Designing a nanobody against a bacterial rubrerythrin-domain protein

The site on this bacterial rubrerythrin diiron-binding domain-containing protein is a mostly helical surface where oily side chains lie among charged ones. A binder has to cover the nonpolar parts while leaving each charge either a partner or access to water.

Target: MNVLEFAINMENDGEKYYREQAELNRDNGLFVVCSMLADDEKNHAALLKSRYENRVFDLGEGSDVNRVGNVFSGLVDVGFYEKELLGQLDFYRLAANRERESVVLYSEMLEEAKVVREKEGSRDVLLFEFLIGQEEEHLRVLEELVKLLTHAEDWVENAEFGNREPY

Starting nanobody: EVQLVESGGGVVQPGRSLRLSCAASGFTSDYRRIHWVRQAPGKGLEWIGNIFDAGYTYYNPSLKSLVTISRDDSTNTLYLQMNSLRAEDTAIYYCARLRLLLLDFVADYWGKGTLVTVSS

The two are predicted to dock like this:
Amino acid sequence: MNVLEFAINMENDGEKYYREQAELNRDNGLFVVCSMLADDEKNHAALLKSRYENRVFDLGEGSDVNRVGNVFSGLVDVGFYEKELLGQLDFYRLAANRERESVVLYSEMLEEAKVVREKEGSRDVLLFEFLIGQEEEHLRVLEELVKLLTHAEDWVENAEFGNREPY
Amino acid sequence: EVQLVESGGGVVQPGRSLRLSCAASGFTSDYRRIHWVRQAPGKGLEWIGNIFDAGYTYYNPSLKSLVTISRDDSTNTLYLQMNSLRAEDTAIYYCARLRLLLLDFVADYWGKGTLVTVSS
Repeated sequence: MNVLEFAINMENDGEKYYREQAELNRDNGLFVVCSMLADDEKNHAALLKSRYENRVFDLGEGSDVNRVGNVFSGLVDVGFYEKELLGQLDFYRLAANRERESVVLYSEMLEEAKVVREKEGSRDVLLFEFLIGQEEEHLRVLEELVKLLTHAEDWVENAEFGNREPY
Repeated sequence: EVQLVESGGGVVQPGRSLRLSCAASGFTSDYRRIHWVRQAPGKGLEWIGNIFDAGYTYYNPSLKSLVTISRDDSTNTLYLQMNSLRAEDTAIYYCARLRLLLLDFVADYWGKGTLVTVSS
């Protein structure tokens, strides 16, 4: 069984996973975040497929994570505590775990590539280093989103306590 | 000390469902390395899927609509649910621990397998 086929399947499932979540957020800034994550997963699958078929591929630079920071700031400013968005917290926790598992897999593949390719210039080493970097950026984005949603949940609970009727 | 024991195989009619079990013992509970694999008569090994610690599942795309993998951590048991079985699903079903070798998954522990026969 080929590990590249396994990895292609993981990235394709990840694209679908994020694309469906983007649709749930069509009317808010999380559409941009989830769409960016989905597009990156699609690119990763294409890179892995090209390597699997021994074709030439170009790694590029990856996603611009600075746009995500602007979305998160906007969500905080508008009181990001809507019940619908708080209900998505479990999704982003699970997504972060998926990204951690991808980092583990690509790190194992990187170490295999290093052992087989003792000389510099292995394209497999460059590919897996790129994918690890990409998945670590995704993990940071998701961890920040989980922190924002968790903090917003605390705000709602505190406001409810503050608005409770006097006894 | 490491053991993988499959069960739940047998003869089943086409269109029916079947649930297989894989009891794991002697592991340090790294379930992401335990996969379901099958071998039809006269054919090579076919990877079915796995489940990770967080409950995520990954499947062979050609089987994804037919199978569901789940886990019970309290009994160290993995399950393979198969639906709408067809004659071509006749195979010996294994759970195996896979490790990475030169961009291939290689099993370092196999169960004995459980035979599933789909037949009228």

All structures and outcomes here are computed by a structural model, so they are plausible predictions that have not been measured. Residues are numbered sequentially along each chain, not by an antibody scheme. Each variant is compared with the baseline, the best design so far.

Variant 1. The binder's tyrosine 58 changes to aspartate and leucine 101 to asparagine, and computed binding goes down. Tyr58, in the CDR2 loop, rests against target Phe6, Met10 and Asp13, while Leu101 in CDR3 only grazes target Glu112. Losing the ring is the likelier cause, but the edits come together and the model cannot place the variant reliably.

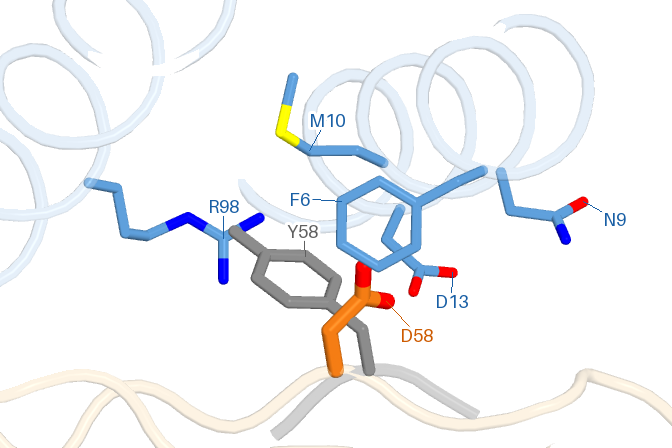
Tyrosine 58 to aspartate, with the old side chain gray, the new one orange and target residues, including Phe6, Met10 and Asp13, blue. In every panel, a dashed line is a polar contact in that particular model; a bond that most other predictions lack is treated as absent in the text.

Variant 2. Editing leucine 100 to histidine in CDR3 makes the nanobody less likely to bind, by the model. The leucine sits among target Val3, Glu108, Met109 and Glu112. No dependable structure emerges for histidine, whose polar ring may suit the nonpolar part of this patch poorly.

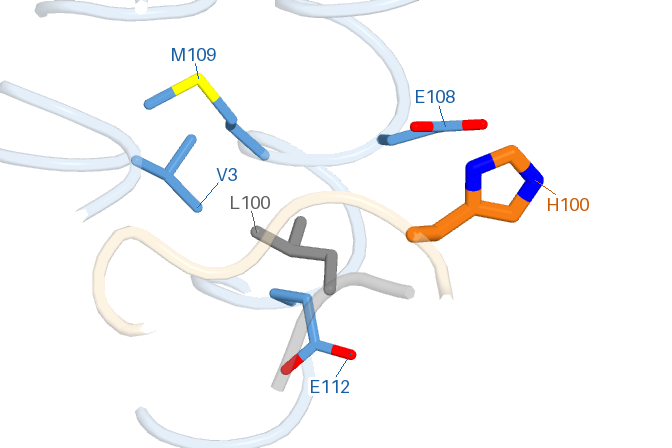
Leucine 100 to histidine, overlaid on the baseline pose beside target Val3, Glu108, Met109 and Glu112.

Variant 3. With phenylalanine 52 changed to lysine in CDR2, the modelled interface deteriorates. The ring lies against target Glu101. Lysine could in principle pair with that acid, but its placement is uncertain, and the result suggests that packing matters more here than an opposite charge.

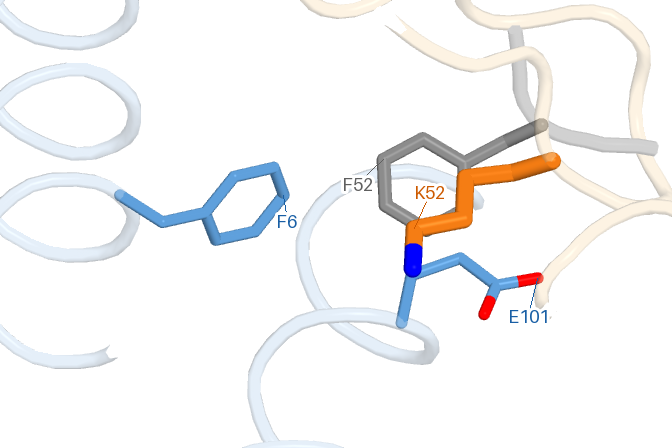
Phenylalanine 52 to lysine, with target Phe6 and Glu101.

Variant 4. Changing tyrosine 56 to aspartate in CDR2 lowers computed binding. The tyrosine leans on target Arg98, and the model finds no convincing arrangement for the variant. A short acid probably cannot replace the broad surface of a ring, even near an arginine.

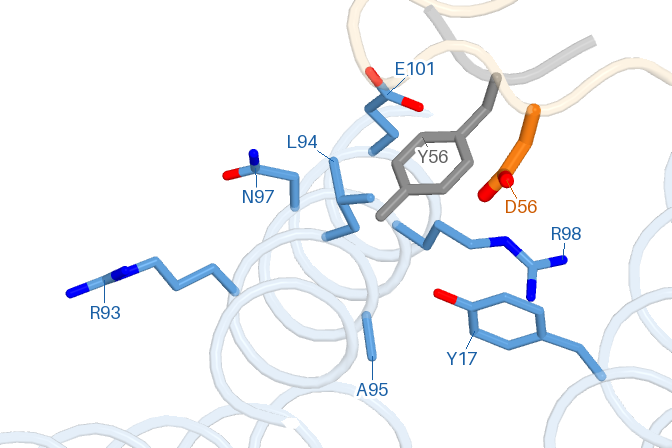
Tyrosine 56 to aspartate, near target Tyr17, Leu94 and Arg98.

Variant 5. The edit is phenylalanine 52 to tryptophan, and computed binding goes up. The larger ring keeps the contact with target Glu101 and also reaches Phe6 and Met10. Covering these nonpolar residues appears to outweigh the packing lost elsewhere, between binder Tyr58 and target Asp13 and between binder Leu100 and target Glu112. Trp52 enters the baseline.

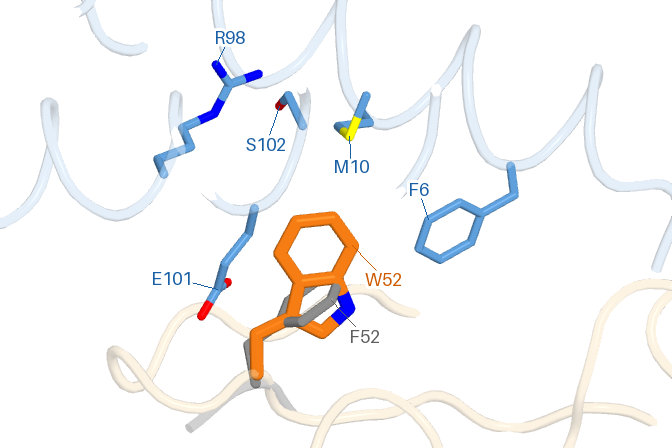
Phenylalanine 52 to tryptophan, among target Phe6, Met10, Arg98, Glu101 and Ser102.

Variant 6. When alanine 54 goes to aspartate in CDR2, the modelled interface deteriorates. Both residues touch target Asn97, but the backbone hydrogen bond to target Glu101 disappears, perhaps because the acids repel. Elsewhere, the binder's backbone gains a bond from Tyr59 to target Asn9 and loses another from Leu103 to target Asn2.

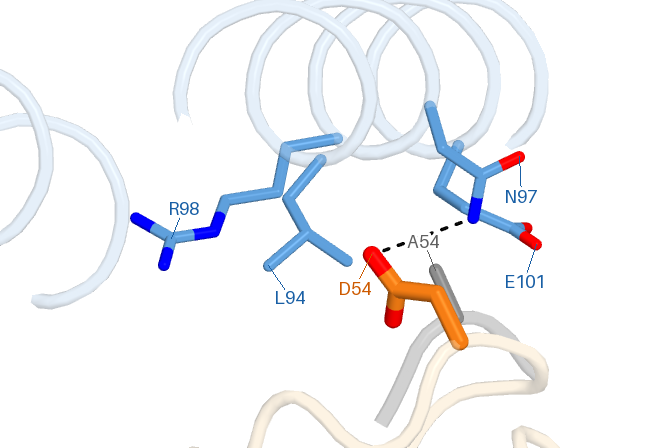
Alanine 54 to aspartate, beside target Leu94, Asn97, Arg98 and Glu101.

Variant 7. Changing aspartate 53 to serine in CDR2 makes binding less likely, by the model. Serine keeps the backbone hydrogen bond to target Glu101 and replaces a close approach of like charges with a side-chain hydrogen bond. Binder Leu100 also regains target Glu112. All of this looks favorable, so the contacts do not explain the result.

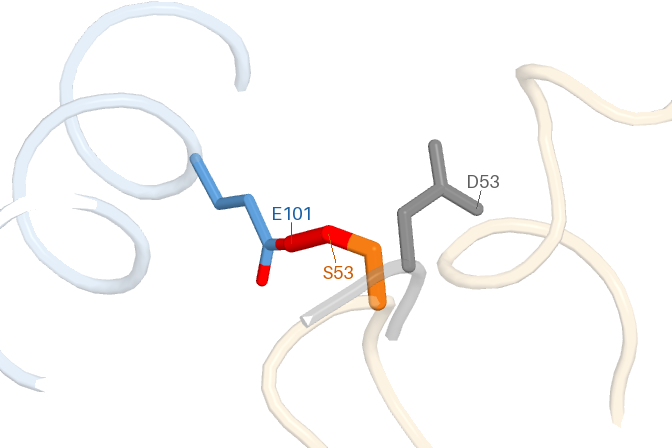
Aspartate 53 to serine, next to target Glu101.

Variant 8. Two CDR3 edits, leucine 102 to tyrosine and phenylalanine 105 to valine, send computed binding sharply down. In the baseline, the backbone of Leu102 bonds to target Glu112, and Phe105 nestles against target Met1, Val3 and Phe6. Valine may leave that nonpolar patch underfilled, but the variant has no trustworthy structure and neither edit is tested alone.

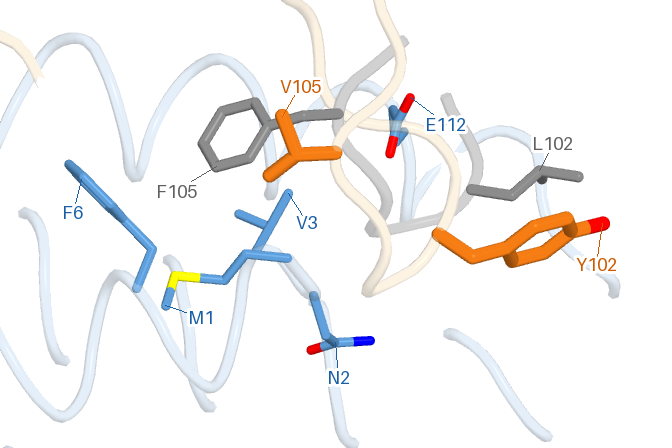
Leucine 102 to tyrosine and phenylalanine 105 to valine, overlaid on the baseline pose with target Met1, Val3, Phe6 and Glu112.

Variant 9. With leucine 103 changed to glutamine in CDR3, the nanobody is far less likely to bind, by the model. The leucine's backbone hydrogen-bonds to target Asn2, Glu112 and the backbone of Val3. Glutamine has the same backbone groups, yet the model cannot settle on a complex. A polar side chain may unseat this stretch of the loop.

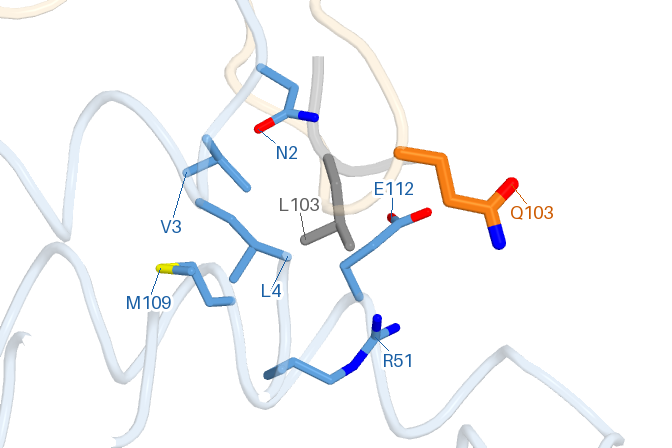
Leucine 103 to glutamine, near target Asn2, Val3, Leu4 and Glu112.

Variant 10. Editing aspartate 104 to threonine in CDR3 leaves computed binding about the same. Either residue merely brushes the start of the target chain, which may explain the tolerance. Binder Trp52 and Leu100 pick up target Ser102 and Glu112, respectively, while binder Leu103 loses its bond to target Asn2. The baseline keeps Asp104.

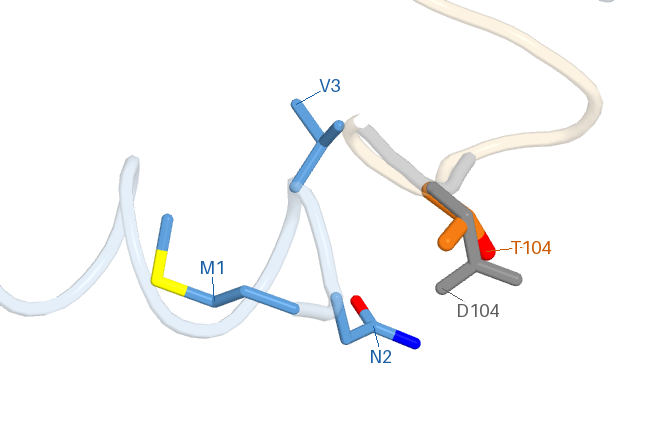
Aspartate 104 to threonine, with target Met1, Asn2 and Val3.

Variant 11. Tyrosine 56 goes to glycine and tyrosine 58 to alanine, and the modelled interface deteriorates severely. In the baseline, Tyr56 lies against target Tyr17, Leu94 and Arg98, hydrogen-bonding to Tyr17 and the Leu94 backbone, while Tyr58 covers target Phe6 and Met10. The variant cannot be positioned with confidence. Removing both rings presumably strips away much of CDR2's packing, though their shares cannot be separated.

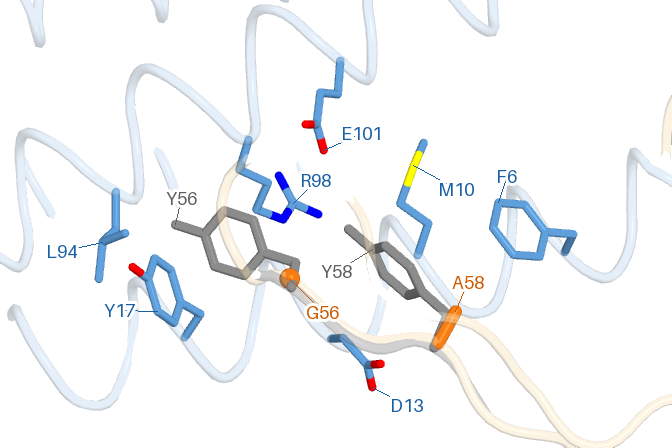
Tyrosine 56 to glycine and tyrosine 58 to alanine, overlaid on the baseline pose near target Phe6, Met10, Tyr17, Leu94 and Arg98.

Variant 12. Leucine 102 goes to glycine, and the modelled interface improves. The hydrogen bond to target Glu112 comes from the backbone and survives. Farther off, binder Arg32 now touches target Val104, binder Tyr58 bonds to target Arg98, and the backbone of binder Tyr59 bonds to target Asn9. Glycine's flexibility may let the whole nanobody settle more closely. Gly102 joins Trp52 in the baseline.

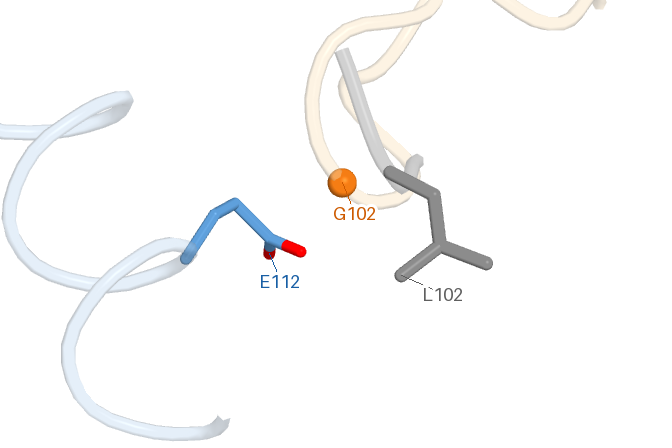
Leucine 102 to glycine, beside target Glu112.

Variant 13. Combining aspartate 53 to tyrosine with aspartate 104 to threonine brings computed binding down. Tyr53 keeps the backbone bond to target Glu101 without the like charge, Thr104 only skims target Met1, and binder Arg32 loses its salt bridge to target Glu108. Since the threonine was neutral on the previous baseline, position 53 is the likelier cause.

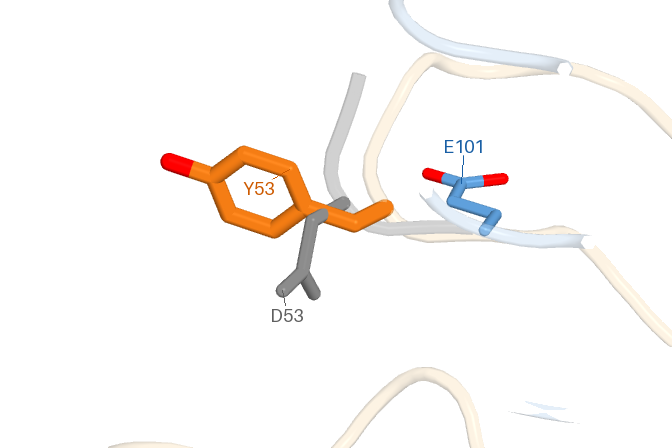
Aspartate 53 to tyrosine, next to target Glu101.

Variant 14. After the edit of tyrosine 58 to phenylalanine, the nanobody is about as likely to bind, by the model. The ring still covers target Phe6 and Met10, but the hydrogen bond to target Arg98 goes, as do binder Arg32's contacts with target Val104 and Glu108. The ring therefore seems to matter more than its hydroxyl. The baseline retains Tyr58.

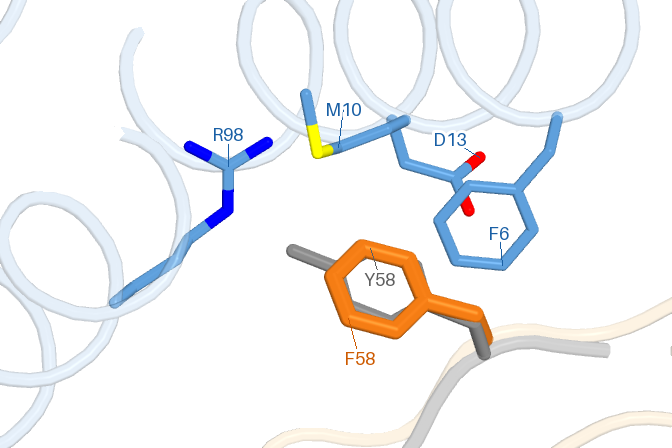
Tyrosine 58 to phenylalanine, with target Phe6, Met10, Asp13 and Arg98.

Variant 15. Computed binding holds steady when aspartate 104 changes to glutamate. The longer acid turns a glancing contact into a hydrogen bond with the backbone of target Asn2. Such a peripheral bond may be worth little more than a bond to water, and the edit is not carried forward.

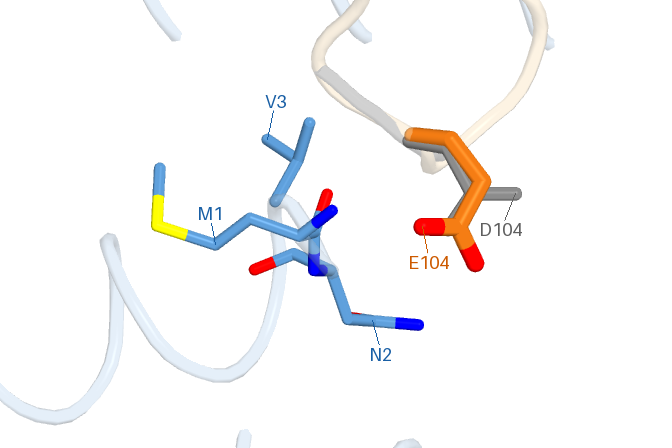
Aspartate 104 to glutamate, near target Met1, Asn2 and Val3.

Variant 16. Returning tryptophan 52 to phenylalanine lowers computed binding. Tryptophan spans target Phe6, Met10, Arg98, Glu101 and Ser102, whereas phenylalanine reaches only Glu101. Binder Tyr56 trades packing against target Tyr17 for a bond to Arg98, and binder Tyr58 and Tyr59 lose their hydrogen bonds. The larger ring apparently helps seat its neighbors too.

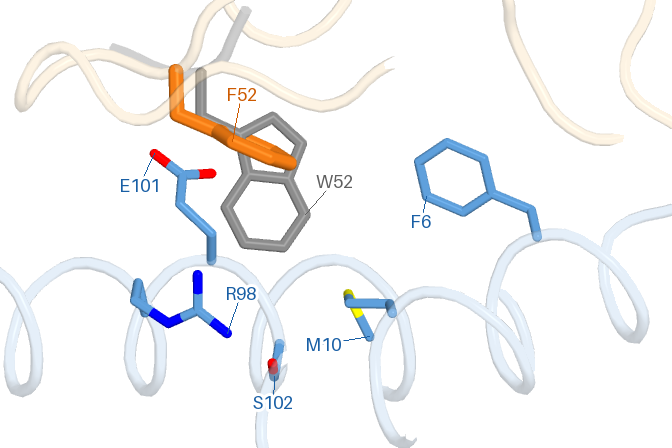
Tryptophan 52 to phenylalanine, among target Phe6, Met10, Arg98, Glu101 and Ser102.

Variant 17. On changing leucine 103 to alanine, the modelled interface deteriorates. The backbone bonds to target Asn2 and Val3 persist, but packing against target Val3, Leu4 and Phe128 vanishes. Binder Arg32 and Trp52 also lose target Val104 and Phe6, respectively, while binder Tyr56 gains target Asp13. Together with the glutamine variant, this suggests that position 103 needs nonpolar bulk.

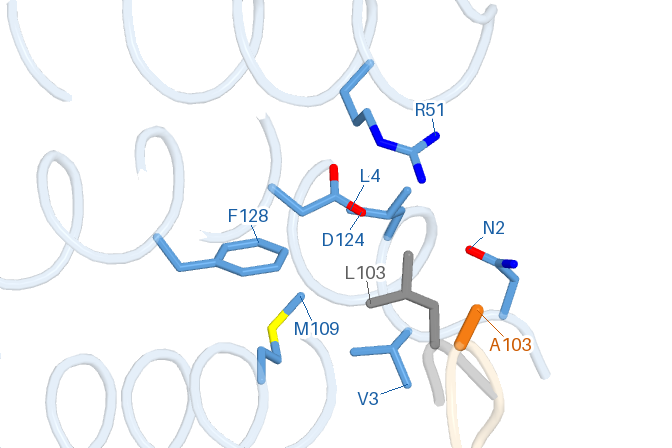
Leucine 103 to alanine, with target Asn2, Val3, Leu4 and Phe128.

Variant 18. Pairing tyrosine 56 to phenylalanine with leucine 100 to isoleucine makes the nanobody more likely to bind, by the model. Phe56 keeps the tyrosine's packing against target Tyr17, Leu94 and Arg98. Ile100 holds target Val3 and Glu112 but gives up Glu108 and Met109. These contacts do not account for the gain, and neither edit can take the credit alone. Both are kept.

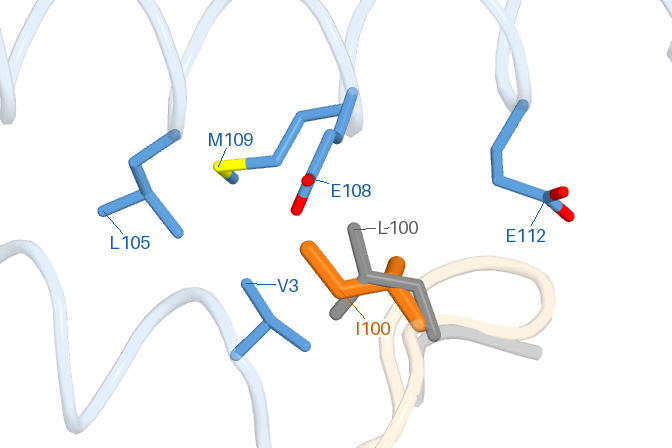
Leucine 100 to isoleucine, near target Val3, Leu105, Glu108, Met109 and Glu112.

Variant 18 is the best design overall. It carries Trp52, Phe56, Ile100 and Gly102, and its computed binding is far above that of the start.

Final nanobody: EVQLVESGGGVVQPGRSLRLSCAASGFTSDYRRIHWVRQAPGKGLEWIGNIWDAGFTYYNPSLKSLVTISRDDSTNTLYLQMNSLRAEDTAIYYCARLRILGLDFVADYWGKGTLVTVSS

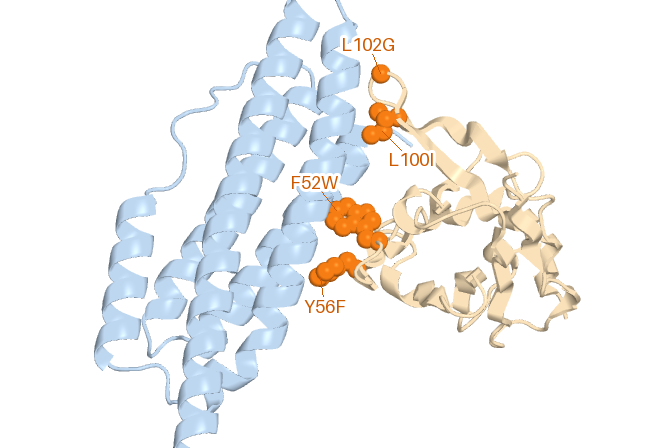
The whole final complex, with the target pale blue, the binder pale orange and the side chains that differ from the start as orange spheres.

The predictions favor a binder that lays aromatic CDR2 side chains across this target's helices. Position 52 prefers tryptophan, which reaches from target Glu101 to Phe6 and Met10. Position 58 covers the same nonpolar pair with either tyrosine or phenylalanine, and position 56 suits a ring against target Tyr17, Leu94 and Arg98.

In CDR3, the model favors leucine at 103 against target Leu4 and Phe128, an aliphatic residue at 100 beside target Val3, and glycine at 102, whose backbone bonds to target Glu112. Binder Phe105 covers target Met1, Val3 and Phe6 and seems worth keeping, although it is never edited alone. Position 104 accepts aspartate, threonine or glutamate. Binder Trp47 adds framework packing, and binder Arg32 and Lys64 form salt bridges with target Glu108 and Asp13, but no variant edits these positions.

The predictions argue against shrinking the aromatic residues, putting polar side chains at 100 or 103, adding an acid at 54, or replacing binder Asp53 with serine or tyrosine. They also discourage trading a ring for a charge simply because the opposite charge lies nearby on the target.